# Side chains at the interface of a minibinder and a SPOR domain-containing protein

A lone tyrosine lies among the arginines and aliphatic side chains of the site considered here. It belongs to the target, a SPOR domain-containing protein from a candidate division NC10 bacterium, whose partner is a 93-residue minibinder. None of these binders has been made or assayed, so every structure and outcome is a computed prediction.

Target sequence: MAAPGAGAYALQVGAFAVKTNAERLQKRLEEKGHTVAVRQATPRVPRHRVLVGEFNAQADADAERENVIVAGAKGAKVVSAGGGKFTVEAGTFRNLDDAIDLARELQRAGLASRIDSRPQTTGLYQVRVGAYANRQEALAQVESLRKEGLSPIVVKN

Starting binder: SREERREERVVREVLEILERDEPREAVETGLGIIERRLSPERQERALRRLAKALARAVSEESGDGRRRAAALLSLLLQAGDADFPTSVTFEVR

Modelled complex:
């Protein structure tokens, strides 16, 4: 039996940590006539870490952590930088602009900062609209959903 | 080699798309081009090259150019096929 979300592609319009929030969006969209699926998944989402310095000794990283805290990053912690070295993680963000803002603030305080951007696997309930054979067909429907106030992205099922 | 030249052409084409189209559509169109035209090994290399180019733009540009580069990088990192890990480390100016 063919399911509404059985196409190779769909339009993802939301992703929620809490299932009932996904179900609420699902029901609202179904009331408007959309074919909607809620999928529990562990998708890759962007994660941006602001890192300060690189040290051979943990004591040096601990000292830099205090400087980072004084500069405004209260949650700073020492983490491994690989290769037996340490760095100070000043903050972690999903939004790159927030990471950039912190990195620049730390630079103005005289601290050498960098951003490590990578995908991170996260458990989410994904709300997906439609079923399409290819990306182009899904892309053609993006503007319609944007006019309804949604921010759809094309995803593979 | 022939495969290297194809990869280079595809990366250039995708970067042009990223400059002109709406960021979400541009990334998804570019990923489609990469998937259709390159072998799996070359797809991974192309994704890394795109991510590095965008990170360089974030580091070097300001204003709207930087904001666009940052949005494109974030979209690229979260693109829905998890077969090709992409990550970058960069400084901000």
């Amino acid at each position: 039996m063919a399911a509404p979300g059985a196409g190779a592609y769909a339009l993802q319009v939301g992703a929620f940590a809490v299932k009932t929030n996904a179900e609420r969006l699902q029901k609202r969209l179904e009331e408007k006539g959309h074919t909607v699926a809620v999928r529990q998944a562990t998708p890759r989402v962007p994660r941006h870490r602001v890192l300060v310095g690189e040290f051979n000794a943990q004591a040096d990283a601990d000292a830099e952590r205090e400087n980072v805290i004084v500069a405004g990053a209260k949650g700073a912690k020492v983490v491994s930088a690989g290769g037996g070295k340490f760095t100070v993680e000043a903050g972690t963000f999903r939004n790159l602009d927030d990471a950039i803002d912190l990195a620049r603030e730390l630079q103005r305080a005289g601290l050498a900062s960098r951003i490590d951007s990578r995908p991170q696997t996260t458990g989410l309930y994904q709300v997906r609209v439609g079923a399409y054979a290819n990306r182009q067909e899904a892309l053609a429907q993006v503007e319609s959903l944007r006019k309804e106030g949604l921010s759809p992205i094309v995803v593979k099922n | 080699s022939r495969e290297e030249r194809r990869e280079e052409r595809v990366v250039r084409e995708v970067l042009e798309i990223l400059e002109r189209d709406e960021p979400r559509e541009a990334v998804e169109t570019g990923l489609g081009i990469i998937e259709r035209r390159l072998s799996p090994e070359r797809q991974e290399r192309a994704l890394r090259r795109l991510a590095k180019a965008l990170a360089r733009a974030v580091s070097e540009e300001s204003g709207d150019g930087r904001r666009r580069a940052a949005a494109l990088l974030s979209l690229l990192l979260q693109a829905g096929d998890a077969d090709f890990p992409t990550s970058v480390t960069f400084e901000v100016r």

The binder's second helix faces target Arg135, Ile153 and Val154, and its fourth helix reaches target Leu96 and Pro46. Near its C terminus, a short strand pairs with the target's backbone at Ile115 and Ser117. Each trial makes a substitution in the working design, the best binder so far, and is judged against it.

## The fourth and second helices

Trial 1. What does an aromatic ring do on the fourth helix? The substitution p.Gln78Tyr replaces a binder glutamine that rests against target Pro46.

Result: Predicted affinity decreases. The model cannot place the variant with confidence, so any explanation is tentative. Tyrosine often stacks well with proline, but here it may be too bulky.

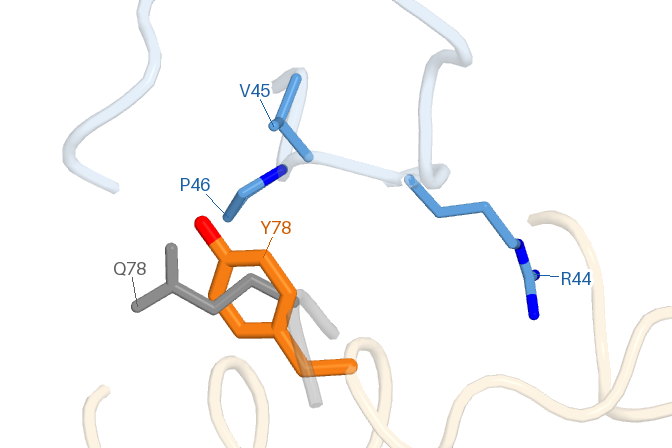
Binder p.Gln78Tyr near target Arg44, Val45 and Pro46, with the old side chain gray, the new one orange and target residues blue. Each close-up shows one of several predicted models, with close polar atoms joined by dashes; the discussion ignores those that don't recur across predictions.

Trial 2. What happens when an acid on the second helix becomes a shorter, neutral amide? Before p.Glu28Asn, the binder's glutamate lies against target Val154.

Result: The modelled interface improves greatly, and Asn28 is carried forward in the working design. The asparagine hydrogen-bonds to target Arg135 and touches Leu139. Nearby, binder Arg24 gains a hydrogen bond to the backbone of target Pro152, Leu31 meets Arg135, and Glu35 meets Tyr9. A likely reading is that the compact amide lets the helix settle, while sparing a charge from contact with a nonpolar valine.

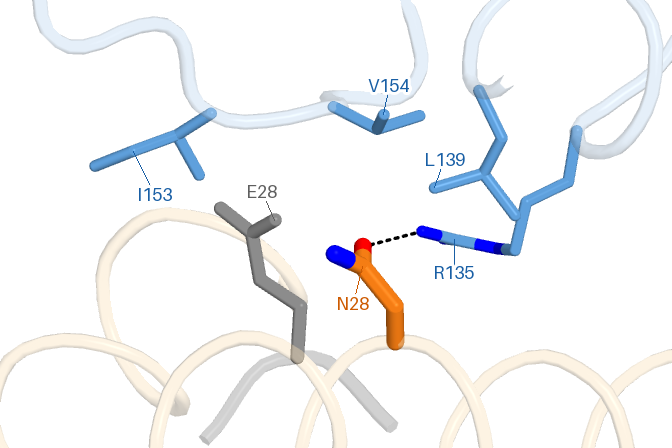
Binder p.Glu28Asn with target Arg135, Leu139, Ile153 and Val154.

Trial 3. How does a larger hydrophobic group fare one turn along? Binder Leu31 leans on target Arg135, and p.Leu31Phe puts a ring in its place.

Result: By the model, this variant is far less likely to bind. Phe31 still touches Arg135, but binder Asn28 loses its hydrogen bond to that arginine, and binder Arg24 switches from the backbone of target Pro152 to that of Ser151. The ring seems to nudge the helix out of position.

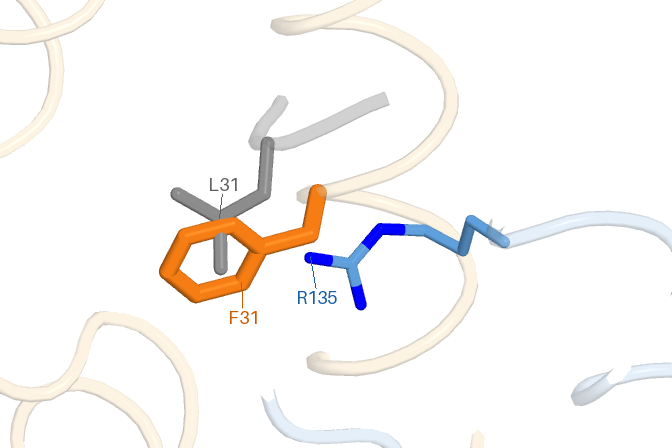
Binder p.Leu31Phe beside target Arg135.

## The loop before the strand and the patch at Arg135

Trial 4. What follows if the binder's loop exchanges an acid for an aromatic residue? The substitution p.Asp83Tyr alters a side chain that sits against target Arg44.

Result: The predicted effect is strongly negative. Tyr83 hydrogen-bonds to target Arg135 instead, while the bonds from binder Asn28 to Arg135 and binder Arg24 to Pro152 disappear. The new contact apparently comes at the cost of the existing arrangement, and the loop gives up a charge suited to its arginine neighbour.

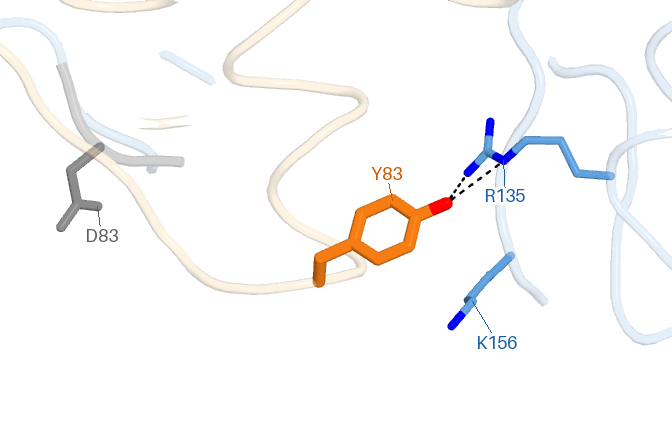
Binder p.Asp83Tyr with target Arg135 and Lys156, the old binder laid onto the new pose.

Trial 5. Ring or branched chain at the next position? Binder Phe84, changed by p.Phe84Leu, lies against target Pro46, Ser117, Arg118 and Pro119, and forms a backbone hydrogen bond with Arg44.

Result: The modelled interface deteriorates. Leu84 only grazes Arg44 and Pro119, the backbone bond is gone, and binder Asp83 also leaves Arg44. The broad ring probably holds the loop down by spanning a proline-lined surface that leucine cannot fill.

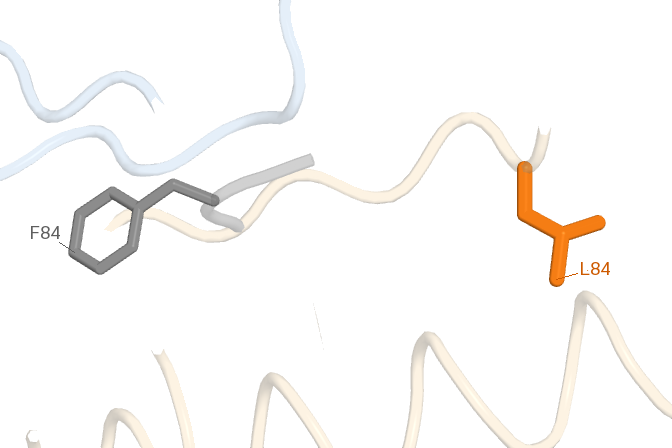
Binder p.Phe84Leu, the old binder laid onto the new pose, with no target residue close enough to draw.

Trial 6. What would a polar side chain make of target Arg135? With p.Leu31Gln, the binder leucine touching that arginine becomes a potential hydrogen-bond partner.

Result: Predicted affinity decreases sharply. Gln31 scarcely reaches Arg135. Binder Glu35 gains a salt bridge with target Lys156, but the bonds from binder Arg24 to Pro152 and binder Phe84 to Arg44 are lost. Taken with the phenylalanine variant, this suggests that both leucine's size and its nonpolar character matter here.

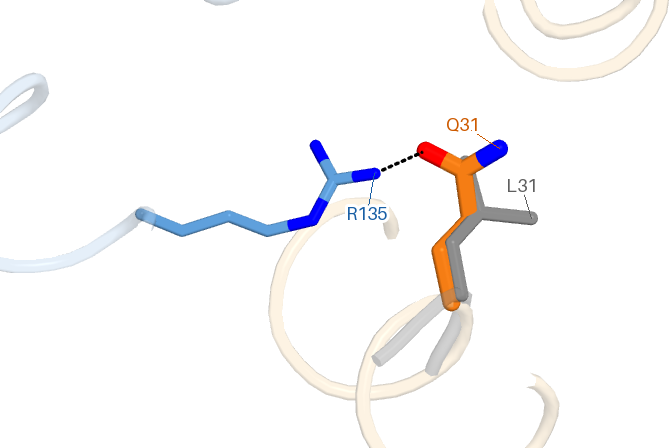
Binder p.Leu31Gln beside target Arg135, the old binder laid onto the new pose.

## The binder's tail and the ends of the second helix

Trial 7. How does a longer side chain behave just beyond the strand? The substitution p.Val92Met replaces a binder valine that nestles against target Ala103 and Ile115, with a backbone hydrogen bond to Gln107.

Result: The variant is much less likely to bind, by the model, and no reliable pose emerges. Methionine is also hydrophobic, so shape is the likelier problem: a short, branched side chain may fit this spot better than a long, flexible one.

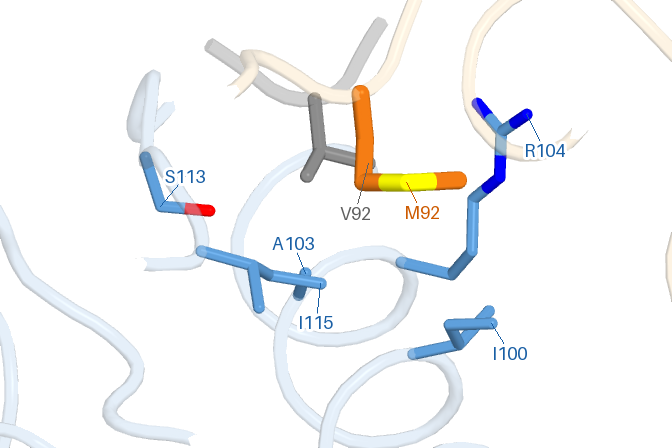
Binder p.Val92Met among target Ile100, Ala103, Arg104, Ser113 and Ile115.

Trial 8. What does reversing a charge do? Binder Arg24 hydrogen-bonds to the backbone of target Pro152 but sits near the like charge of target Arg146, and p.Arg24Glu makes it acidic.

Result: A large negative effect is predicted, with the variant's placement uncertain. Glutamate could attract Arg146, but its side chain cannot donate a hydrogen bond to a backbone carbonyl, which may matter more.

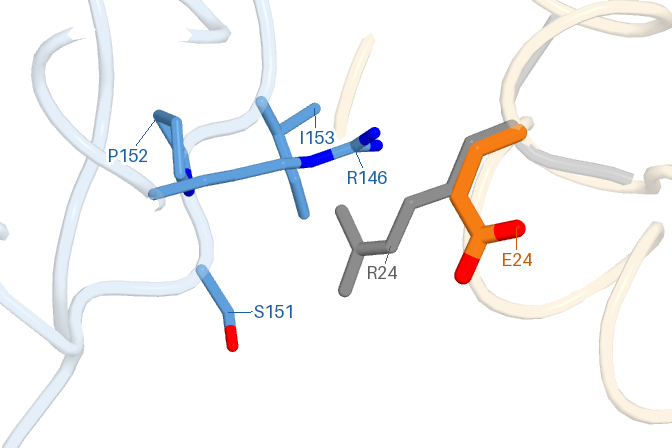
Binder p.Arg24Glu with target Arg146, Ser151, Pro152 and Ile153, the variant laid onto the earlier pose.

Trial 9. And if the charge stays positive? In p.Arg24Lys, an amine replaces the binder's guanidinium group that bonds to target Pro152.

Result: The modelled interface deteriorates markedly. Lys24 touches target Ser151 and bonds to its backbone instead. Since both replacements fare poorly, charge alone cannot explain the preference; arginine's reach and hydrogen-bonding geometry probably do.

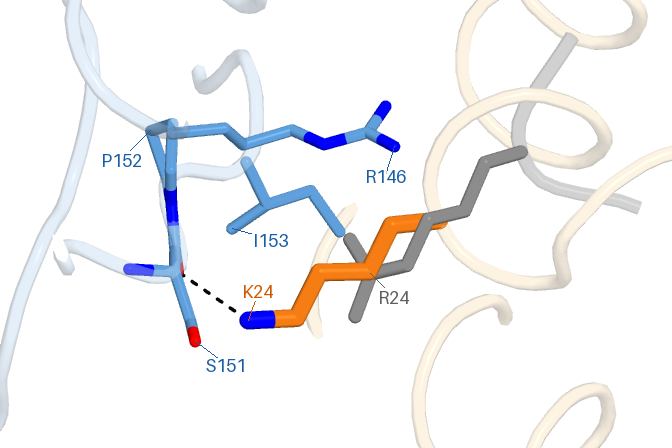
Binder p.Arg24Lys with target Arg146, Ser151, Pro152 and Ile153.

Trial 10. What about setting one tyrosine beside another? Binder Glu35 lies against target Tyr9, hydrogen-bonds to it and forms a salt bridge with Arg135. The substitution is p.Glu35Tyr.

Result: Predicted affinity decreases steeply, and the model settles on no dependable pose. A phenol cannot form the salt bridge, and its bulk may add to the difficulty.

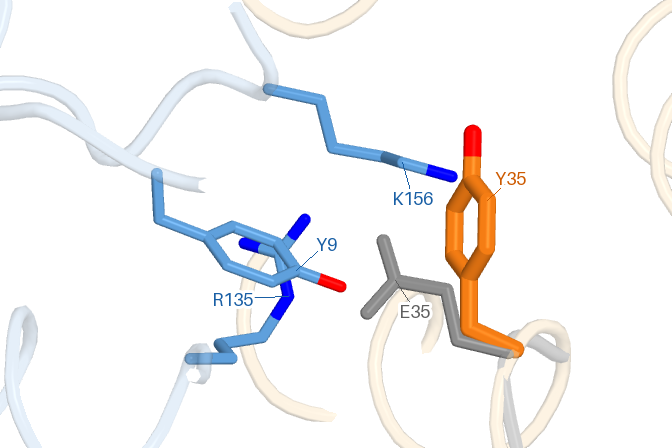
Binder p.Glu35Tyr with target Tyr9, Arg135 and Lys156, the variant laid onto the earlier pose.

## The strand and the acidic contacts

Trial 11. How does the paired strand respond to a bigger ring? The substitution p.Phe90Trp enlarges a binder residue that meets target Ile115 through both its side chain and backbone hydrogen bonding.

Result: The model finds binding far less likely and offers no trustworthy placement. The larger indole may crowd the hydrophobic surface and disturb the strand pairing.

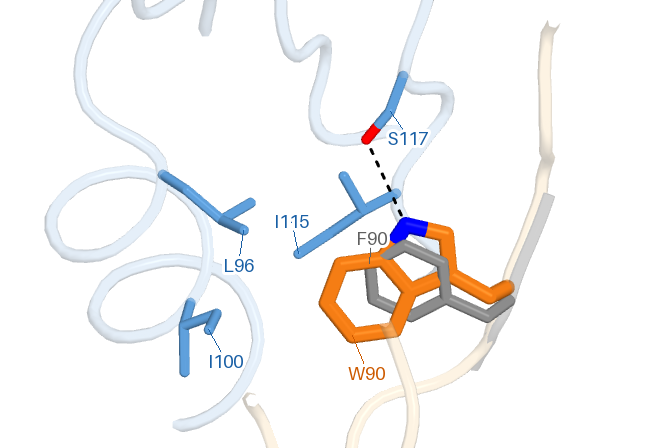
Binder p.Phe90Trp among target Leu96, Ile100, Ile115 and Ser117.

Trial 12. What does a small nonpolar residue do beside target Arg44? Binder Asp83, which touches that arginine, undergoes p.Asp83Val.

Result: The predicted effect is large and negative, and the pose is in doubt. Tyrosine and valine differ greatly in size yet both fare badly, so the loop probably depends on aspartate's charge or the backbone shape it allows.

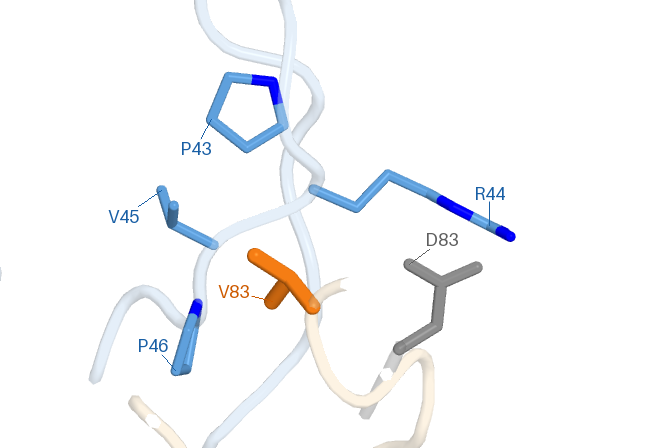
Binder p.Asp83Val beside target Pro43, Arg44, Val45 and Pro46.

Trial 13. What changes when shape stays and charge goes? The substitution p.Glu35Gln neutralizes the binder glutamate linking target Tyr9 and Arg135.

Result: Predicted affinity decreases greatly, again without a secure pose. Glutamine has nearly the same size and can still hydrogen-bond, so the missing negative charge is the likeliest cause, as it may be for tyrosine.

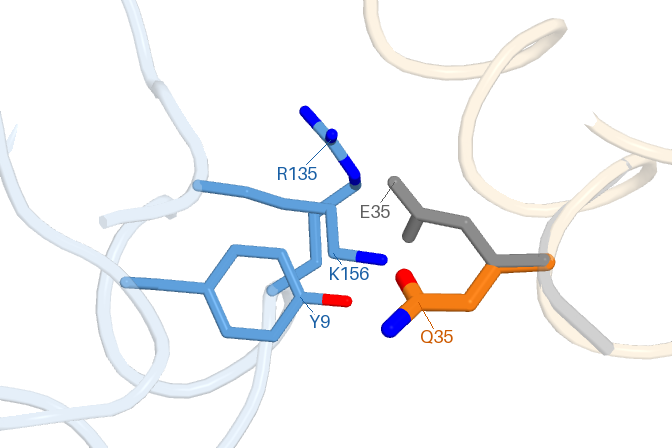
Binder p.Glu35Gln with target Tyr9, Arg135 and Lys156, the variant laid onto the earlier pose.

## The helices near Asp97 and Ile100

Trial 14. What happens when a side chain with mixed neighbours is removed? Before p.Arg67Gly, binder Arg67 forms salt bridges with target Asp97 and Asp101 while lying near the positive Arg104.

Result: The modelled interface deteriorates severely. Gly67 keeps no steady contact, and farther away binder Arg24 loses its bond to Pro152 and Glu35 its packing against Tyr9. The salt bridges probably outweigh the repulsion, though glycine may also loosen the fourth helix.

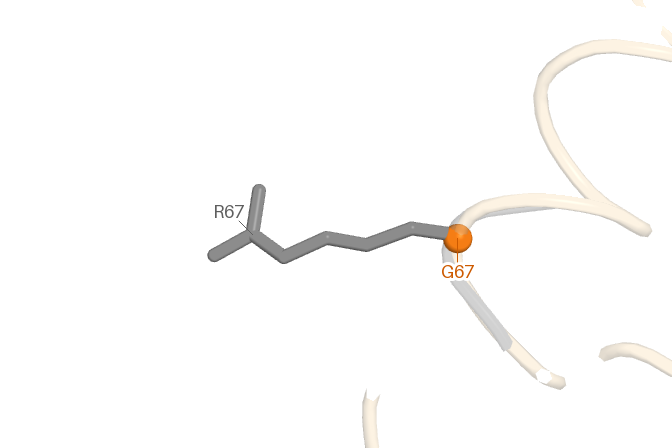
Binder p.Arg67Gly, the old binder laid onto the new pose, with no target residue close enough to draw.

Trial 15. Does a residue outside the contact surface matter? The substitution p.Ser59Ala removes a hydroxyl from the binder's third helix, at a position with no lasting target contact.

Result: Predicted affinity increases, and Ala59 joins the working design. It too stays clear of the target, although binder Leu77 now touches target Pro46. The contacts do not readily explain the gain; alanine's preference for helices may steady the fold.

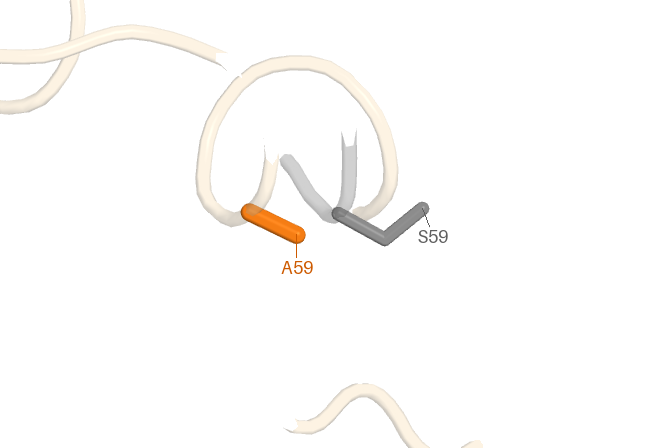
Binder p.Ser59Ala, with no target residue close enough to draw.

## The whole interface

The best design overall carries p.Glu28Asn + p.Ser59Ala. Its interface is modelled with confidence, and its predicted affinity is far above that of the starting binder.

Final binder: SREERREERVVREVLEILERDEPREAVNTGLGIIERRLSPERQERALRRLAKALARAVAEESGDGRRRAAALLSLLLQAGDADFPTSVTFEVR

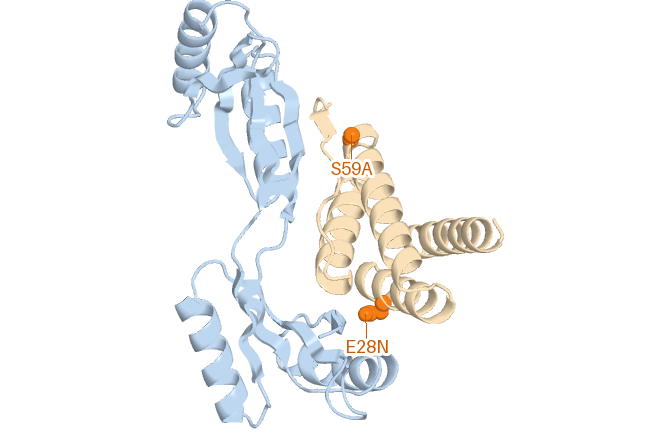
The final complex, with the target pale blue, the binder pale orange and the side chains that differ from the start as orange spheres.

What does this target want from a binder? Around target Arg135, the predictions favor a compact amide at binder position 28, leucine at 31 and a negatively charged glutamate at 35, which also engages target Tyr9. On the same helix, they favor arginine at 24, reaching the backbone of target Pro152.

In the binder's loop, they favor aspartate at 83 beside target Arg44 and phenylalanine at 84 against the prolines. The strand pairs with the target's backbone, with binder Phe90 and the short Val92 covering target Ile115. Binder Arg67 supplies a positive charge for target Asp97, and alanine is preferred to serine at 59.

The predictions argue against extra bulk at binder positions 31, 78, 90 and 92, and against removing the charges at 35, 67 and 83. Even lysine for arginine at 24, or leucine for phenylalanine at 84, is disfavored, which suggests that this surface reads side-chain shape as closely as charge.